Interviewer: The target is a DUF3717 domain-containing protein from Pelagibacterium, possibly just one domain of it: MKTLTRNELALMLVWTFRDQRVESAAKPHGDALALYCNVMALPVAEAATIVHHARSGDVPPSDPVALARWTRGMILLCDMLAQPMCSLSIAEADGKPAGLAA

The starting design is an 86-residue minibinder: SSSNAPYFLIEVRRGDKTVRKYIPRKSSDEQVSDVIVEAVLEASRLTGGRKFSRREIASLMLRLALPGVLPIAEVRKLQERLFRMQ

A model of the two together, with the target as the first chain:
Amino acid sequence: MKTLTRNELALMLVWTFRDQRVESAAKPHGDALALYCNVMALPVAEAATIVHHARSGDVPPSDPVALARWTRGMILLCDMLAQPMCSLSIAEADGKPAGLAA
Amino acid sequence: SSSNAPYFLIEVRRGDKTVRKYIPRKSSDEQVSDVIVEAVLEASRLTGGRKFSRREIASLMLRLALPGVLPIAEVRKLQERLFRMQ
Repeated sequence: MKTLTRNELALMLVWTFRDQRVESAAKPHGDALALYCNVMALPVAEAATIVHHARSGDVPPSDPVALARWTRGMILLCDMLAQPMCSLSIAEADGKPAGLAA
Repeated sequence: SSSNAPYFLIEVRRGDKTVRKYIPRKSSDEQVSDVIVEAVLEASRLTGGRKFSRREIASLMLRLALPGVLPIAEVRKLQERLFRMQ
């Protein structure tokens, strides 16, 4: 997930929460899980608003209070996704290098 | 990759430092989560002892690339655990 427009991010959020059902799925698509975890790193009001509206596809919200929270959350989330500061990966491996504890 | 590979390679990268941990493929979800936490702590030590911020923890979660390695309940616990360590 590199640089995204707010519209692209909104569609990805609907895909994540409504289509992939990331909150209840046993093994969701990795991109949906990644986006979910980033939404959960937002402040609680913005995260709750994003989750609520992404589940239904009502994006952006029409209510002015919800729209303000959504907009703040979108700005924060776009920034977080565009500038990853570190990474975690998990991959299958056939052997381990000498010197690592079993 | 091969489905019969005997290990997972867990990598945490922060700045110019990379922490690598090998763990048996048969490890429990809890063991995998614990090794990830250990790798984060080591990466913190290697990068000046600074704890990972909430934004850094979110960056770690961007690259959970293998569907089926950890269930969502364990990923949620892992993220919460990492947040508490700040």

How does it sit?

Designer: Its first strand pairs, backbone to backbone, with target residues Ser87 to Ala93. Its second helix lies between the target helix around Asn38 and the stretch around Cys86, and its third helix meets the target from Leu33 to Ala41. All structures and binding effects here are computed rather than measured, and may be mistaken.

Interviewer: Binder Leu60 rests against target Cys86, Ser87 and Leu88. Is p.Leu60Met something I'd regret ordering?

Designer: Probably; predicted binding gets worse, and no reliable pose emerges. Branched leucine may fit this patch better than flexible methionine.

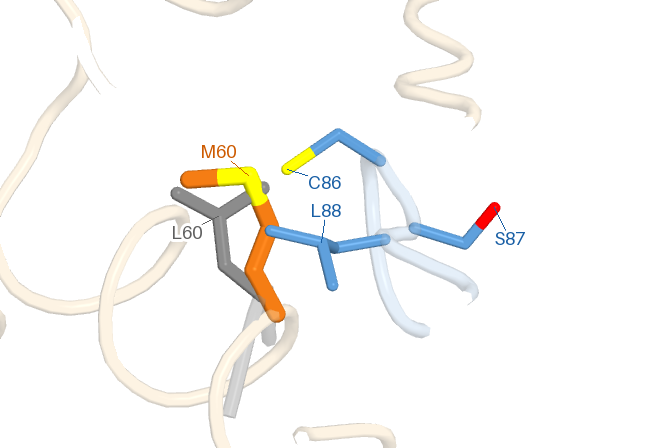
Mutation p.Leu60Met beside target Cys86, Ser87 and Leu88, with the old side chain gray, the new one orange and target residues blue. Throughout, dashed lines are the polar contacts of just the one model drawn; the text counts only contacts that most of the models share.

Interviewer: Binder Phe83, in the third helix, touches target Ala41. Does binding rise after p.Phe83Arg?

Designer: No, it is predicted to fall, and the binder's placement becomes uncertain. A charged side chain probably suits this nonpolar spot poorly.

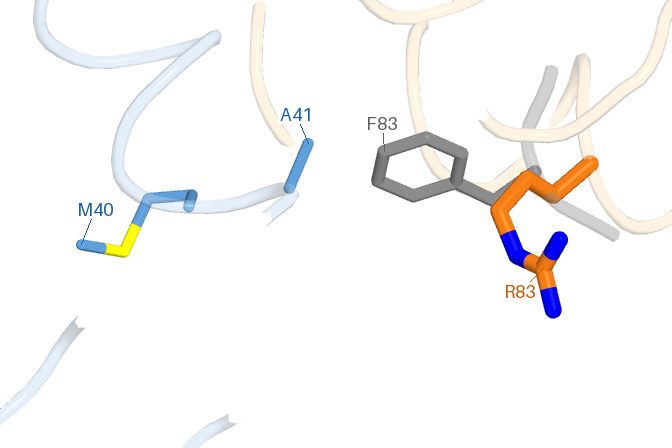
Mutation p.Phe83Arg beside target Met40 and Ala41.

Interviewer: Binder Ala58 touches target Asn38 and hydrogen-bonds to it through its backbone, while binder loop residue Gly68 has no steady contact. Will p.Ala58Leu with p.Gly68Leu bind worse?

Designer: Yes, worse in the prediction, with no dependable pose. Crowding at 58 or lost loop flexibility at 68 could be responsible.

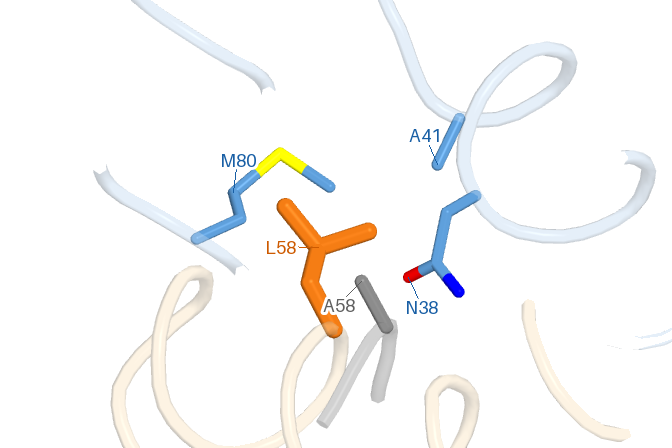
Mutation p.Ala58Leu beside target Asn38, Ala41 and Met80.

Interviewer: Binder Pro6 touches target Asp94, and binder Leu62 touches target Asn38 and Leu81. True or false: p.Pro6Lys with p.Leu62Ser would outperform the running best.

Designer: False, the two are expected to tie. Lys6 only grazes target Glu92 to Asp94, and Ser62 meets target Ala34. Both mutations could be neutral, or their effects could cancel.

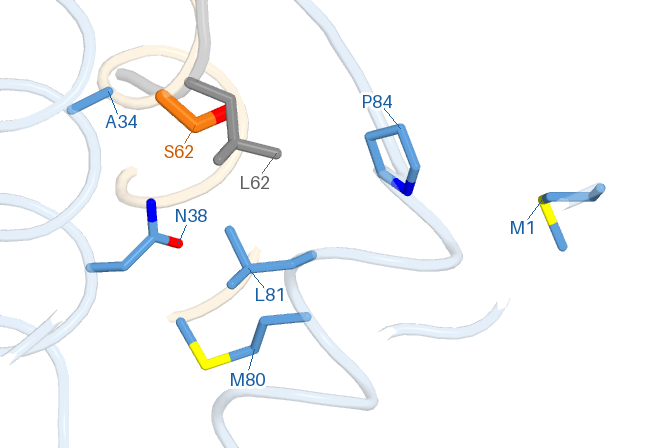
Mutation p.Leu62Ser beside target Ala34, Asn38 and Leu81.

Interviewer: Binder Glu11 pairs its backbone with target Ser89. Could you check whether p.Glu11Tyr gives the target a stronger partner?

Designer: An equivalent one, as modelled. The pairing survives, and binder Ile10 and Val12 gain contact with target Leu88. A backbone interaction presumably tolerates either side chain.

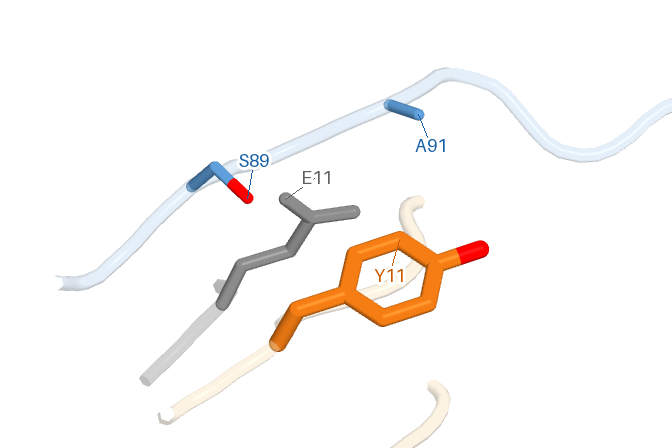
Mutation p.Glu11Tyr beside target Ser89 and Ala91.

Interviewer: Binder Tyr22, in the second strand, lies against target Ala93, Gly95, Lys96 and Pro97, and binder Arg25 forms a salt bridge with target Glu92. True or false: p.Tyr22Thr with p.Arg25Gln weakens binding.

Designer: False; predicted binding barely shifts. Thr22 just brushes target Pro97, Gln25 hardly reaches Glu92, and binder Ala5 loses Glu92. Those lost contacts seem to contribute little.

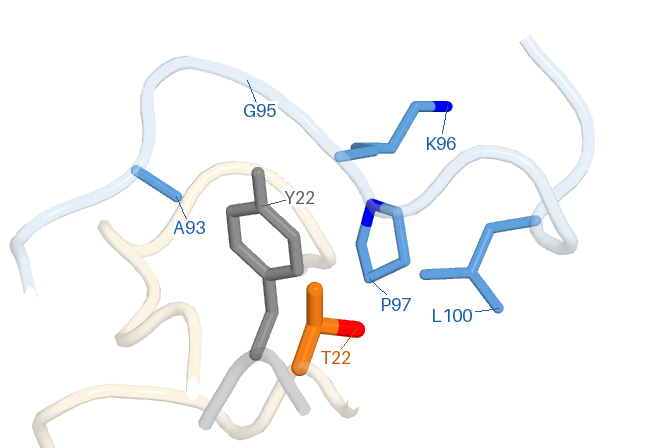
Mutation p.Tyr22Thr beside target Ala93, Gly95, Lys96 and Pro97.

Interviewer: At that same tyrosine, is the p.Tyr22Phe variant going to bind worse?

Designer: No, about equally, by prediction. The ring keeps target Ala93 and Pro97, and binder Leu62 picks up target Pro84. The hydroxyl appears dispensable.

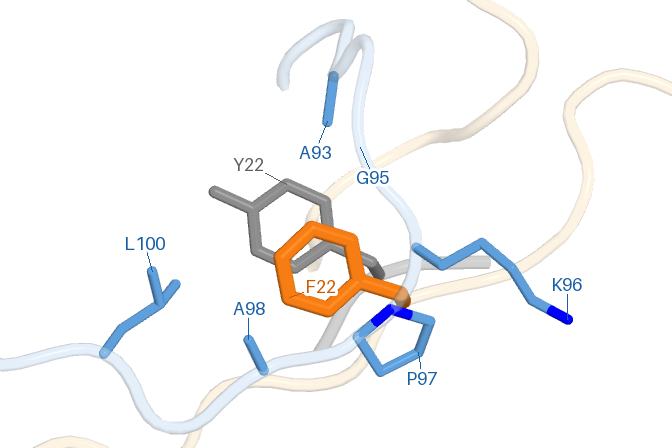
Mutation p.Tyr22Phe beside target Ala93, Gly95, Lys96 and Pro97.

Interviewer: Would I regret replacing that ring altogether, with p.Tyr22Ile?

Designer: Not really; computed binding is essentially unchanged. Ile22 makes no lasting target contact, while binder Arg76 gains a hydrogen bond to the backbone of target Glu23. Even the ring seems optional.

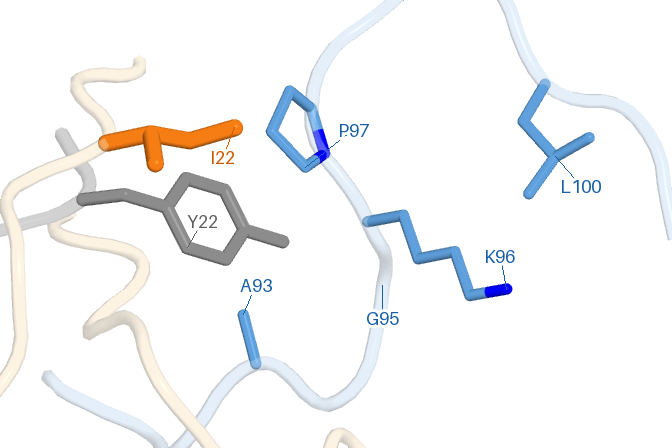
Mutation p.Tyr22Ile beside target Ala93, Gly95, Lys96 and Pro97.

Interviewer: Back to second-helix Leu62, against target Asn38 and Leu81. Does binding rise after p.Leu62Ser alone?

Designer: Yes, it is predicted to rise, making this the running best. Ser62 sits against target Ala34, and binder Val12, Leu64 and Ala65 gain target Leu88, Ile90 and Leu33 respectively, though binder Ser59 loses target Pro84 and Met85. A smaller side chain may let the helix settle. This also suggests that p.Pro6Lys offsets the benefit in the earlier pair.

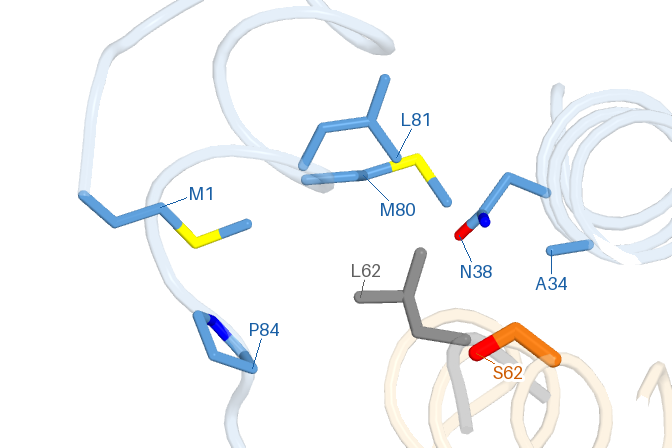
Mutation p.Leu62Ser beside target Ala34, Asn38, Leu81 and Pro84.

Interviewer: We carry Ser62 forward. Binder Arg54 hydrogen-bonds to the backbone of target Met40 and Ala41. True or false: p.Arg54Asp would outperform the running best.

Designer: False, it is expected to underperform badly, with no trustworthy pose. Arginine can donate hydrogen bonds to backbone carbonyls, whereas short, negative aspartate cannot, which likely explains the loss.

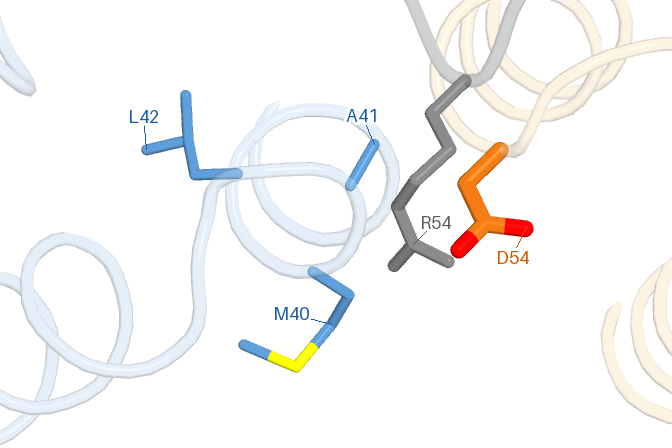
Mutation p.Arg54Asp beside target Met40, Ala41 and Leu42.

Interviewer: Binder Tyr22 now touches target Ala93, Lys96 and Pro97. Does p.Tyr22Glu make a stronger partner?

Designer: No, a weaker one, as computed. Glu22 has no steady target contact, but neither does the tolerated isoleucine, so contacts alone don't explain this. The negative charge may be unwelcome.

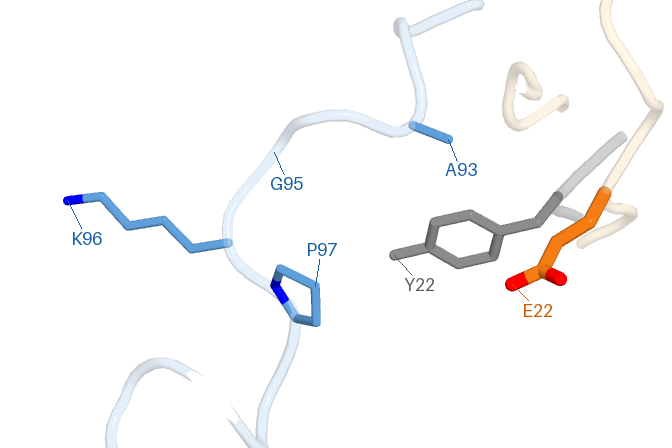
Mutation p.Tyr22Glu beside target Ala93, Gly95, Lys96 and Pro97.

Interviewer: Binder Ala58 sits against target Asn38. True or false: p.Ala58Met makes a weaker binder.

Designer: True, far weaker in the prediction, and no clear pose remains. Together with the variant carrying leucine here, this suggests there is room for only a small side chain.

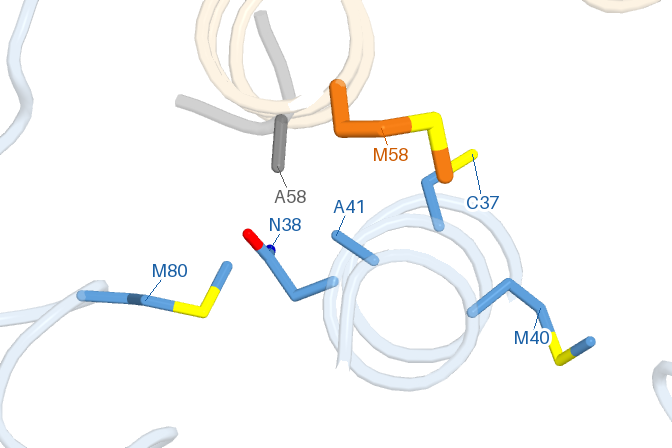
Mutation p.Ala58Met beside target Cys37, Asn38, Ala41 and Met80.

Interviewer: Binder Arg63, in the second helix, leans on target Leu88. Would I regret ordering p.Arg63Asp?

Designer: No, predicted binding improves greatly, and this becomes the running best. Asp63 keeps that contact and hydrogen-bonds to the Leu88 backbone, plausibly accepting from its amide, which arginine's side chain cannot do. Binder Glu11 adds a hydrogen bond to target Ser89 and binder Leu66 reaches target Asp31, though binder Arg54 and Leu64 lose some packing.

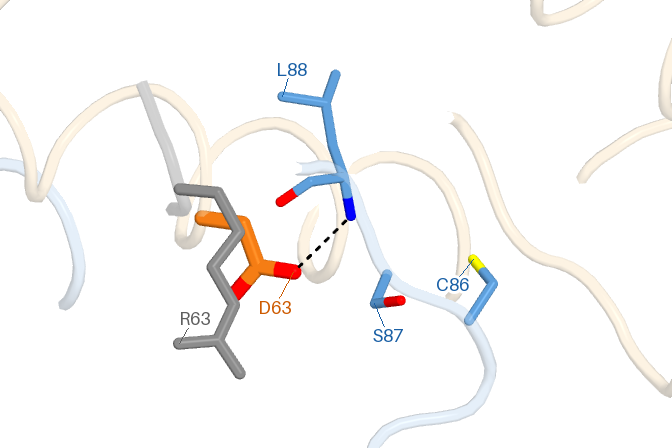
Mutation p.Arg63Asp beside target Cys86, Ser87 and Leu88.

Interviewer: With Ser62 and Asp63 in place, binder Phe83 covers target Met40 and Ala41. Does binding rise after p.Phe83Ile?

Designer: No, modelled binding falls. Ile83 loses steady contact, and binder Tyr7 lets go of target Lys96. Being nonpolar is apparently not enough; the ring's reach and flat face probably matter.

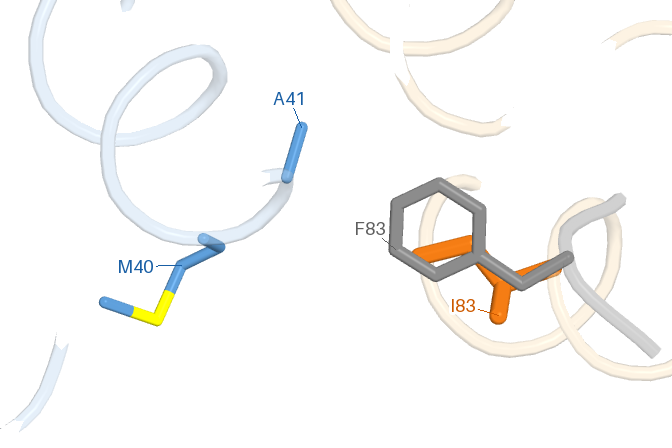
Mutation p.Phe83Ile beside target Met40 and Ala41.

Interviewer: Binder Glu56 lies against target loop residues Met85 and Cys86. Is p.Glu56Lys going to bind worse?

Designer: Yes, much worse, by prediction. Lys56 keeps only Cys86, while binder Arg55 loses target Met85 and binder Ile36 loses target Leu88. Another positive charge beside binder Arg54 and Arg55 may unsettle this end of the helix.

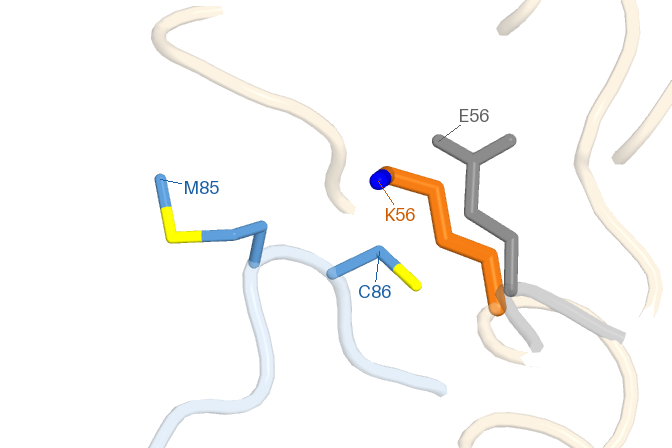
Mutation p.Glu56Lys beside target Met85 and Cys86.

Interviewer: Binder Ala65 touches target Leu33 and Ala34. True or false: p.Ala65Glu would outperform the running best.

Designer: False, it is expected to fall far short. Glu65 merely grazes target Ile90, and the interface rearranges: some contacts appear, but binder Val12 loses target Leu88, and binder Arg55 and Glu56 lose target Met85. A larger, charged residue probably cannot fit alanine's nonpolar site.

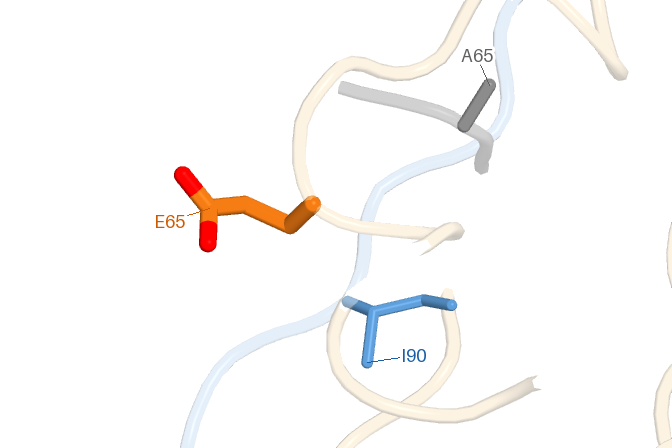
Mutation p.Ala65Glu beside target Ile90, with the old binder laid onto the new pose.

Interviewer: Binder Asp63 touches target Leu88 and hydrogen-bonds to its backbone. Could you check whether p.Asp63Lys gives a stronger partner?

Designer: A far weaker one, as predicted. Lys63 still touches Leu88, but the hydrogen bond goes, as do the contacts that binder Glu11 and Leu66 gain with aspartate. Both arginine and lysine trail aspartate, which supports the need for an acceptor here.

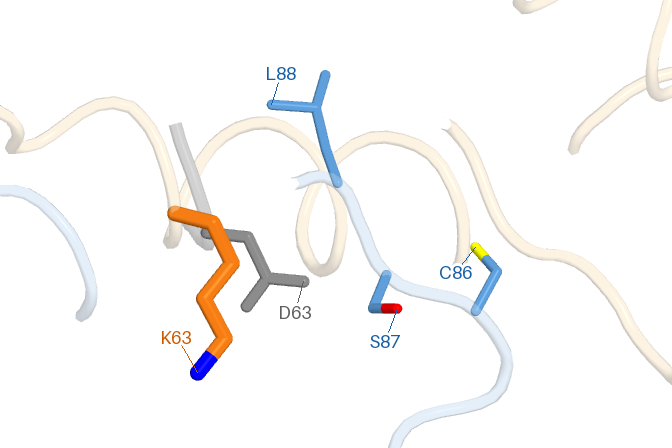
Mutation p.Asp63Lys beside target Cys86, Ser87 and Leu88.

Interviewer: Binder Phe8, in the first strand, touches target Ile90 and Glu92. Binder Ile72, in the third helix, touches target Val22, Pro28 and Leu33. True or false: p.Phe8Leu with p.Ile72Ala weakens binding.

Designer: False, computed binding becomes far stronger, and both mutations are kept. Leu8 holds the same partners, and Ala72 retains Pro28 and Leu33. Binder Arg76 gains target Ser24 and a hydrogen bond to the Val22 backbone. Binder Tyr7 trades target Lys96 for Asp94, and binder Arg25 loses its salt bridge. Alanine may let the third helix approach more closely, but neither mutation can be credited alone.

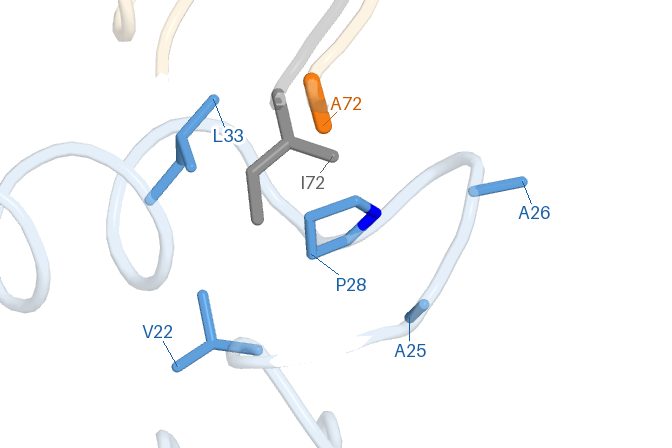
Mutation p.Ile72Ala beside target Val22, Pro28 and Leu33.

Interviewer: Which design ranks highest overall?

Designer: The one combining p.Phe8Leu, p.Leu62Ser, p.Arg63Asp and p.Ile72Ala, which has a confidently modelled interface and is predicted to bind far better than the start: SSSNAPYLLIEVRRGDKTVRKYIPRKSSDEQVSDVIVEAVLEASRLTGGRKFSRREIASLMSDLALPGVLPAAEVRKLQERLFRMQ

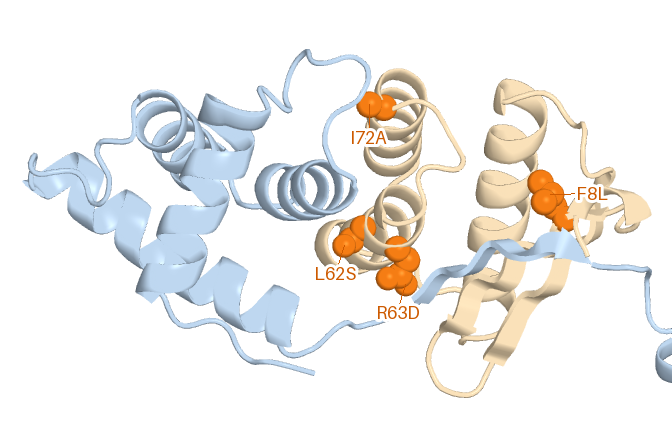
The final complex, with the target pale blue, the binder pale orange and side chains that differ from the start as orange spheres.

Interviewer: What does this target want from a binder?

Designer: The predictions favor a strand paired along target Ser87 to Ala93, backed by a closely fitting second helix. On that binder helix they favor small residues facing target Leu33, Ala34 and Asn38: alanine at 58 and 65, and serine at 62. They also favor Arg54 reaching the target backbone near Met40, Glu56 and Leu60 against target Met85 to Leu88, and especially Asp63 as an acceptor for the Leu88 backbone.

Elsewhere on the binder, they prefer phenylalanine at 83, and Leu8 together with Ala72. Position 11 tolerates tyrosine, and 22 takes several uncharged residues. They count against bulk at 58 or 62, methionine at 60, arginine or isoleucine at 83, positive charge at 56 or 63, and negative charge at 22, 54 or 65.